Our starting design is a 92-residue helical minibinder, modelled with its fourth and fifth helices and the loop between them resting against a methylated-DNA-[protein]-cysteine S-methyltransferase DNA binding domain-containing protein from sulfur-oxidizing symbionts. Nothing here rests on binding measurements: every structure and every effect is a prediction.

The target sequence is: MNYDLVVNTPVGKVGINLDGKQAFDVTLQPEANRAKTPAQHAWLKEWLDAYFEDASNWSVLPVSLSGTDYQQRVWNALRELGSGEVVTYGELAKTLGSGPRAIGQACRTNPCPLLVPCHRVVAANGRGGFHGHASGSWPQIKSWLLKHEGVEI

The starting binder is: SIEELAEKIGKELVPDRKEAEELAKEAKEKLKDFSVEEYIEKHKGKTKEEIKKAKKKLKREFIKKVRHQPFEVQKAAIKIVDALFELVEANQ

Computed backbone of the complex, before any changes:
Amino acid sequence: MNYDLVVNTPVGKVGINLDGKQAFDVTLQPEANRAKTPAQHAWLKEWLDAYFEDASNWSVLPVSLSGTDYQQRVWNALRELGSGEVVTYGELAKTLGSGPRAIGQACRTNPCPLLVPCHRVVAANGRGGFHGHASGSWPQIKSWLLKHEGVEI
Amino acid sequence: SIEELAEKIGKELVPDRKEAEELAKEAKEKLKDFSVEEYIEKHKGKTKEEIKKAKKKLKREFIKKVRHQPFEVQKAAIKIVDALFELVEANQ
């Protein structure tokens, strides 16, 4: 898998593809990829470095997301969540006139985890899964990001 | 003042003078009700930990005000907080 940008972070490598200055694909811990920062994407490495230095350096990045109208509604609602803010699947579902299972499915299909902050949607009884993973490294990344943002779960 | 900080940060973020002025104007408009002098006075005598916590809180508050603005305006807002807290620390 080729990425335009691969950055080493405290949660492992982050691979990102861009169309101009809009990110459209993010993979956490991509396999067999070396870090690379072409000069045209240095601004995004700077953003990642700043965020991982201090979670309050979070800002809303330009993204280009492809999906159904429903997926777009969910992903855009996620982009309203700032660093340190969380909602449950049920709360977000209620806000969108939807159900928590459908919210979870839209989060699973998020093209840009981290940048479109599906990690800020949690289960009523704890962290929940991350990007469709209930075990392994991805839920550990979610826990790390939430703690980094000052969220106690 | 917020205007002075916004102008300084705009110049630091973009080389083109017209673009720097537009960035500073937008940041000033979104943050216009914030008093730098009152904020510095409010935080005199606080511990390093209290100042660190206040800085993180203010970054989140400023981002809430500009989150629907272009990325560069959001970046400016974060940098304005950094510059403000240099002043807060200098006035301890």

Helix 4 and the following loop present basic side chains to an acidic, mostly loop-built stretch of the target. Helix 5 sets Phe71 against the target's Trp43, Trp47, Leu61 and Pro62, while its Lys75 pairs with the target's Glu46.

We begin in the binder's loop with His68→Arg, which our calculations indicate is neutral toward complex formation. Histidine rests against the target's Glu80 and hydrogen-bonds to it; arginine forms a salt bridge there instead. One polar partnership seems as good as the other, and the starting design remains the current lead.

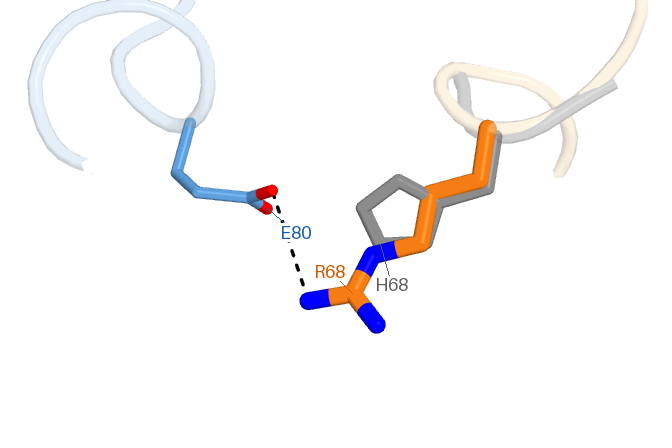
His68→Arg beside the target's Glu80, with the old side chain gray, the new one orange and target residues blue. Throughout, dashed lines are the polar contacts of just the one model drawn; the discussion ignores those that don't recur across predictions.

Next door, Arg67→Lys is expected to leave binding as is. Both residues hydrogen-bond to the backbone of the target's Glu80, but the salt bridge moves from the target's Glu85 to Glu80. Either positive side chain apparently finds an acidic partner. We keep arginine.

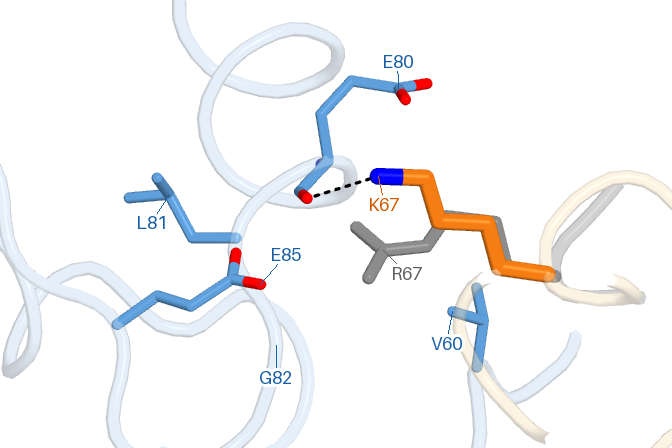
Arg67→Lys with the target's Glu80 and Glu85.

Relative to the current lead, Lys64→Ile, Arg67→Asn and Phe71→Ile together make a far poorer predicted binder. The mutant cannot be placed reliably on the target. It gives up the charges that pair with the target's Glu85 and the ring that meets its tryptophans, and we cannot separate those losses.

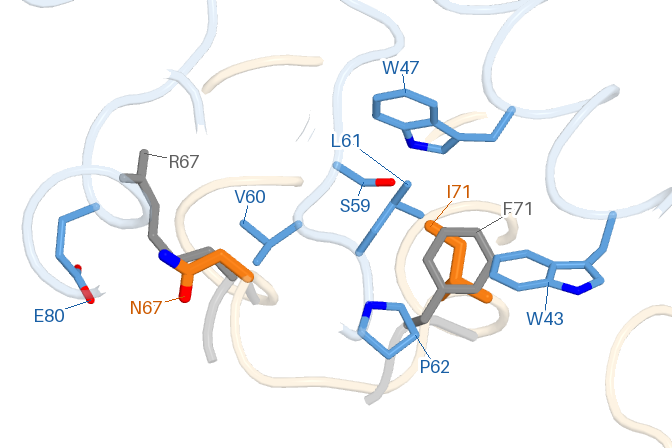
Phe71→Ile and Arg67→Asn laid onto the earlier pose, near the target's Trp43, Trp47 and Glu80.

For Arg67→Glu alone, the predicted binding outlook is strongly negative, and no dependable complex emerges. An acid where arginine met the target's Glu80 and Glu85 would likely be repelled. Since lysine is tolerated, positive charge seems to be what counts.

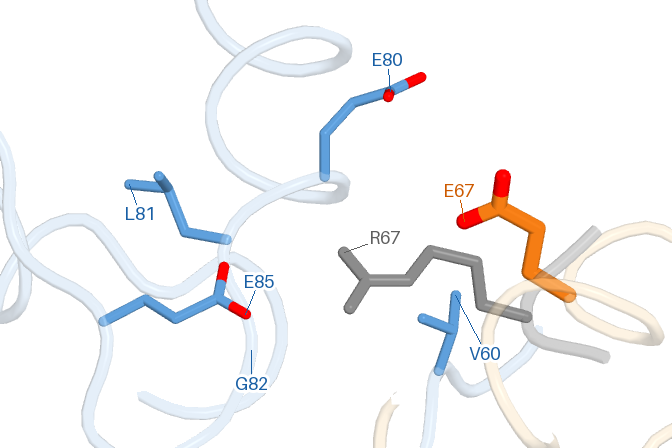
Arg67→Glu with the target's Glu80 and Glu85.

With Glu3→Asp and Phe71→Tyr in place, predicted binding rises. Position 3, in helix 1, has no lasting contact with the target either way. Tyrosine keeps the target's Trp43, Trp47 and Leu61 but lets go of Pro62. The ring is the likelier contributor, though it is not tested alone and no new contact explains the gain. This mutant becomes the current lead.

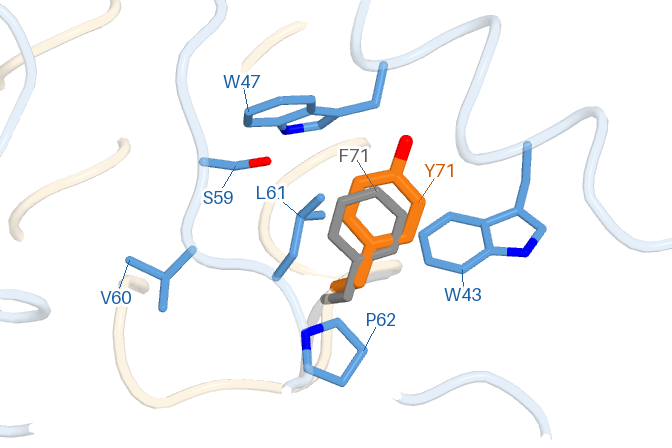
Phe71→Tyr among the target's Trp43, Trp47, Leu61 and Pro62.

Once Ile63→Ala and Ile78→Tyr are made, the binder is predicted to grip far more loosely than the current lead, with no trustworthy placement. Ile63 in helix 4 lies against the target's Ser59, and Ile78 in helix 5 against its Asn57. Alanine may leave a gap, or tyrosine may crowd the target's loop.

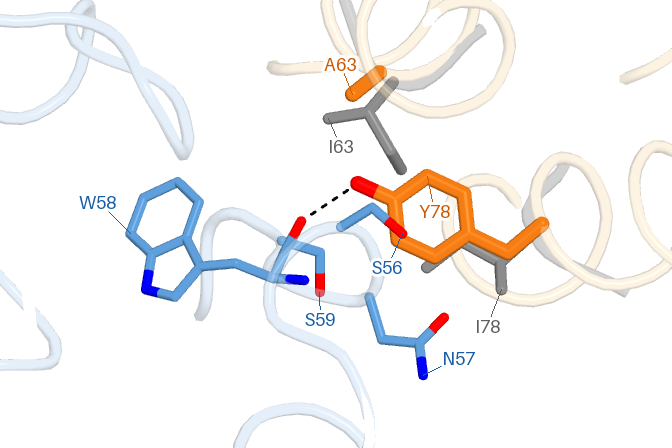
Ile78→Tyr and Ile63→Ala along the target's Ser56 to Ser59.

Our calculations indicate that Tyr71→Trp with Glu72→Gln strongly disfavors complex formation. Tryptophan touches the target's Trp43 and Pro62 but loses Trp47 and Leu61, suggesting that the larger ring fits this patch poorly. Glutamine also drops a marginal contact with the target's Lys21, so the ring may not be the whole story.

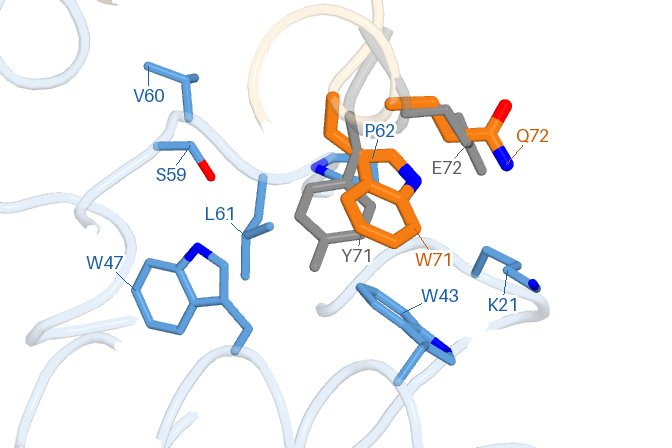
Tyr71→Trp and Glu72→Gln with the target's Lys21, Trp43, Trp47, Leu61 and Pro62.

Gln74→Glu, in helix 5, is expected to weaken binding greatly, leaving the complex uncertain. Glutamine lies against the target's Ser59 and Val60 and hydrogen-bonds to the Val60 backbone. Glutamate has nearly the same shape, but it cannot donate a hydrogen bond and brings negative charge to an acidic surface. Either could explain the loss.

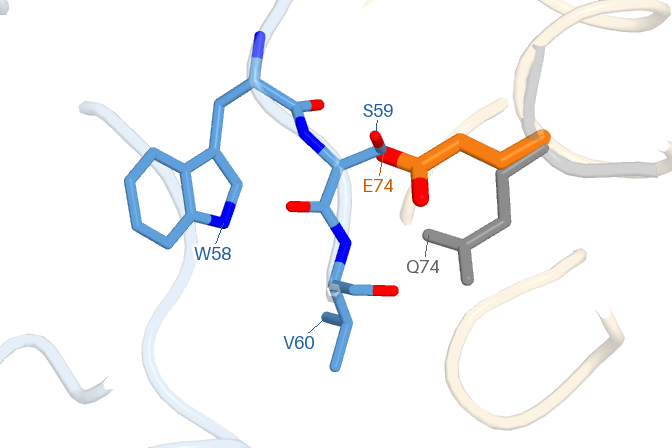
Gln74→Glu laid onto the earlier pose, beside the target's Trp58, Ser59 and Val60.

Compared with the current lead, Lys56→Gly, Arg60→Leu and Lys75→Val yield a much poorer predicted binder, without a credible docked arrangement. Lys56 rests on the target's Asp54 and Ser56, Arg60 hydrogen-bonds to its Ser83 and Glu149, and Lys75 pairs with its Glu46. The replacements lack the charge and polar groups to stand in, but we cannot say which matters most.

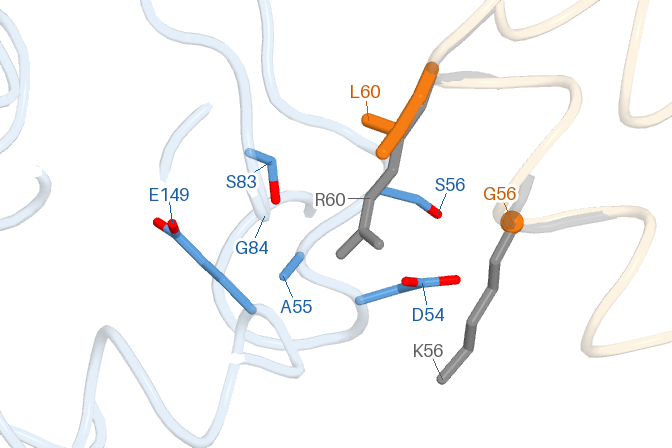
Arg60→Leu and Lys56→Gly laid onto the earlier pose, near the target's Asp54, Ser56, Ser83 and Glu149.

For Lys64→Asn, Gln74→Glu and Ile78→Leu, the computed outlook for binding is very unfavorable, and the binder's position is unresolved. Lys64 only grazes the target's Glu85 in the current lead, and Ile78 meets its Asn57. Glutamate at 74 is already damaging alone, so we learn little about its companions.

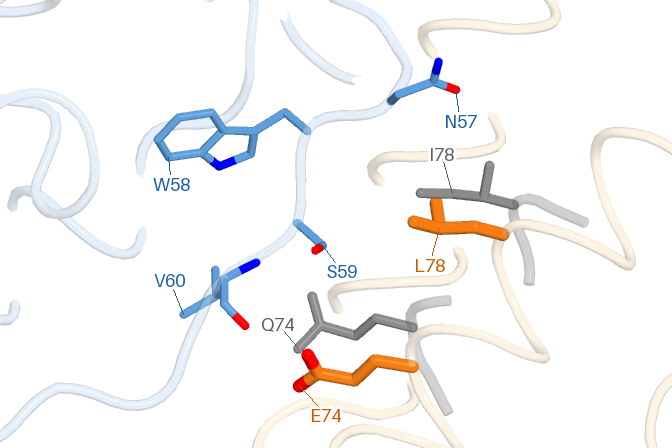
Gln74→Glu and Ile78→Leu along the target's Asn57 to Val60.

With Arg60→Glu in place, predicted binding falls steeply and no reliable complex forms in the model. Arginine reaches from helix 4 to hydrogen-bond with the target's Ser83 and the backbones of Ser83 and Glu149. Glutamate is shorter, negative and unable to donate such bonds, which plausibly accounts for the result.

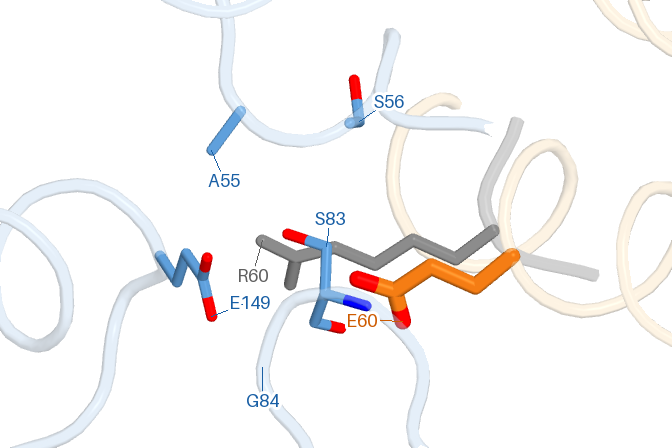
Arg60→Glu near the target's Ser56, Ser83 and Glu149.

Once Ile78→Leu is made on its own, the binder is expected to hold the target more tightly. Leucine touches the target's Asn57 just as isoleucine does, while the binder's Arg60 settles closer against the target's Ser83. Leucine may fit better or favor the helix; the contacts don't decide. We carry it forward, and note that a useful mutation can hide inside a poor combination.

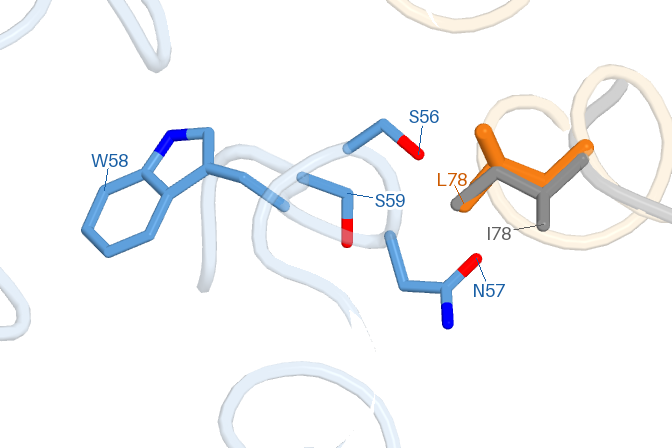
Ile78→Leu beside the target's Asn57.

Our calculations indicate that Ser1→Gly, Glu26→Gln and Lys56→Arg together favor complex formation. Positions 1 and 26 make no sustained contact with the target. Arg56 retains lysine's contacts with the target's Asp54 and Ser56 and adds a salt bridge to Asp54, a natural partner for its guanidinium group. That is the likeliest explanation, though it is not isolated. All three enter the current lead.

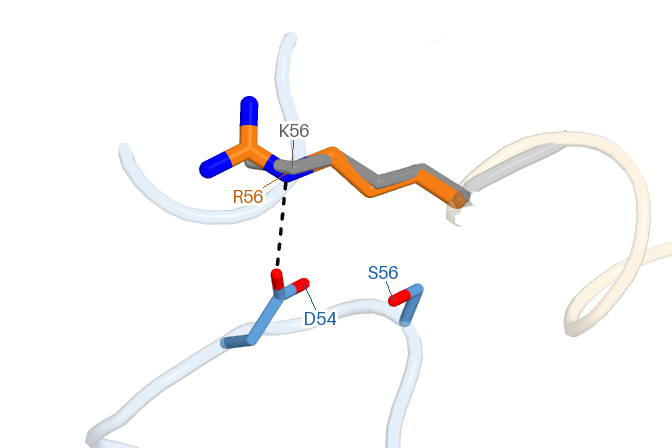
Lys56→Arg with the target's Asp54 and Ser56.

Gly10→Ala, Ile63→Met and Lys65→Leu are expected to weaken binding severely, with no convincing placement on the target. Only Ile63 is in steady contact beforehand, against the target's Ser59. Flexible methionine might support that contact less well, but the other mutations could act through the binder's fold.

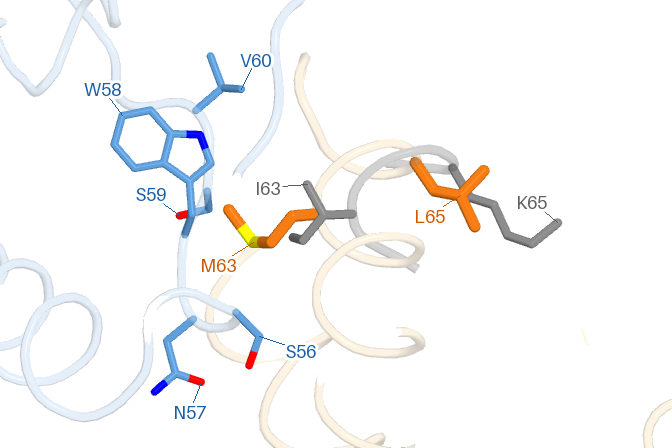
Ile63→Met and Lys65→Leu laid onto the earlier pose, with the target's Ser56 to Val60.

Relative to the current lead, Arg60→Tyr with His68→Asp gives a far poorer predicted binder, whose docking is uncertain. Tyrosine is unlikely to reproduce arginine's hydrogen bonds to the target's Ser83 and Glu149. Aspartate puts an acid where histidine bonds to the target's Glu80. Either could be costly.

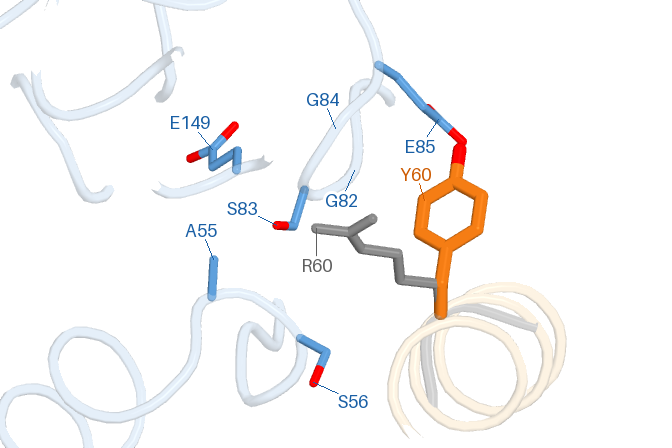
Arg60→Tyr laid onto the earlier pose, near the target's Ser83, Glu85 and Glu149.

For Ile63→Met and Lys65→Leu, now with Gly10 untouched, the predicted binding outlook is strongly negative. Again the model finds no secure placement, so the alanine is not needed for the loss. The cause lies in this helix 4 pair, and need not be the contact with the target's Ser59.

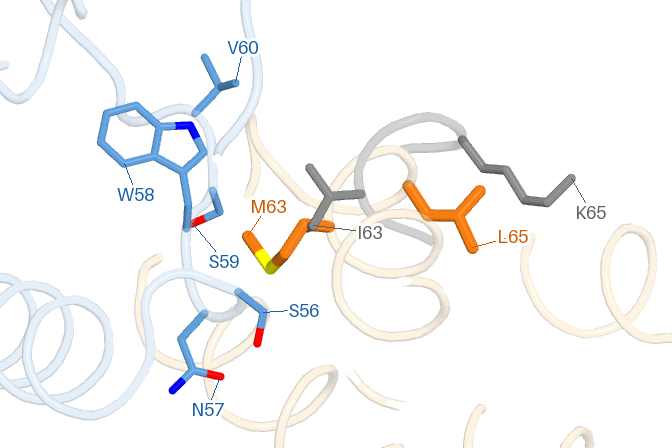
Ile63→Met and Lys65→Leu laid onto the earlier pose, beside the target's loop around Ser59.

With Glu41→Lys, Tyr71→Val and Gln74→His in place, computed binding falls sharply. Position 41, in helix 3, stays clear of the target. Valine keeps the target's Trp43 and Leu61 and picks up Pro62, but loses Trp47. Histidine preserves the bond to the target's Val60 backbone and adds one to Ser59.

Elsewhere, the binder's Arg67 gains a salt bridge to the target's Glu80, but Arg56 leaves the target's Asp54 and Arg60 loses its bond to the Ser83 backbone. Valine may be too small for its patch, though no single mutation can take the blame.

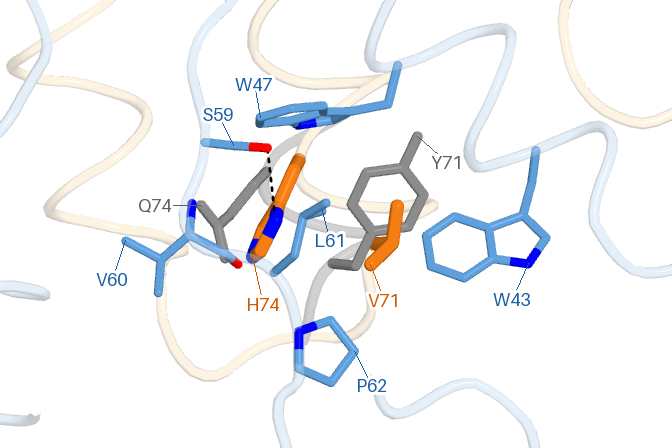
Tyr71→Val and Gln74→His with the target's Trp43, Trp47, Ser59 and Val60.

Once Lys65→Leu and Asn91→Gln are made, the binder is predicted to grip much more loosely. Neither position engages the target, before or after, so direct contacts don't explain this. The binder's Lys59 gains a hydrogen bond to the target's Ser56, and Arg60 leans onto the target's Gly82 and Glu85, but Arg60 loses a bond to Ser83 and Arg56 loses the target's Asp54. Every mutant carrying Leu65 fares badly, hinting at an indirect effect on helix 4, although it is never tested alone.

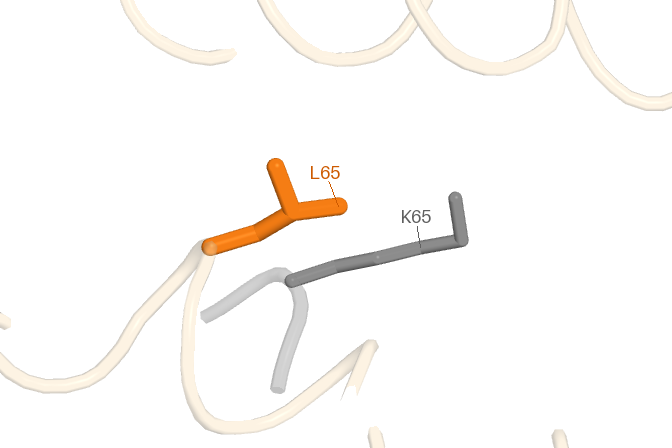
Lys65→Leu, with no target residue close enough to be drawn.

The best design overall therefore carries Ser1→Gly, Glu3→Asp, Glu26→Gln, Lys56→Arg, Phe71→Tyr and Ile78→Leu. It is predicted to bind far better than the start, with a confidently modelled interface.

Its sequence is: GIDELAEKIGKELVPDRKEAEELAKQAKEKLKDFSVEEYIEKHKGKTKEEIKKAKRKLKREFIKKVRHQPYEVQKAALKIVDALFELVEANQ

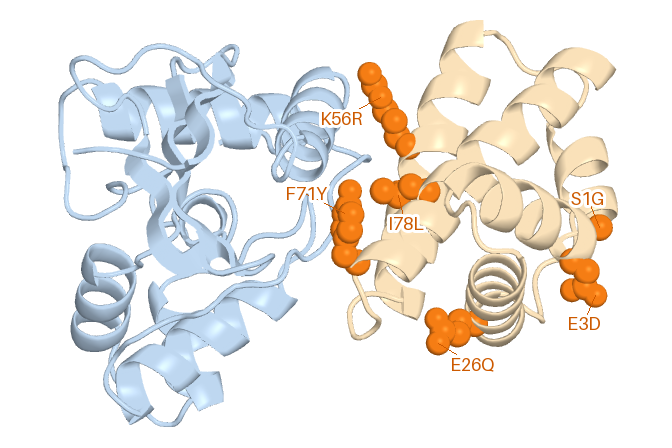
The final complex, with the target pale blue, the binder pale orange and side chains that differ from the start as orange spheres.

So what does this target want? The predictions favor positive, hydrogen-bonding side chains along its acidic face: arginine at binder position 56 for Asp54, arginine at 60 for Ser83 and the Glu149 backbone, and arginine or lysine at 67. Histidine or arginine serves at 68, facing the target's Glu80. The binder's Lys59, Lys64 and Lys75 meet the target's Asn57, Glu85 and Glu46, though their individual worth is untested.

On the target's tryptophan patch, the predictions favor a single aromatic ring at binder position 71, probably tyrosine. Along the neighboring target loop, they favor the binder's neutral Gln74 for the Val60 backbone, Leu78 against Asn57 and Ile63 against Ser59. Above all, they argue against acids at binder positions 60, 67 and 74. More tentatively, they discourage tryptophan or small aliphatic residues at 71, and leucine at 65, even though that position lies outside the interface.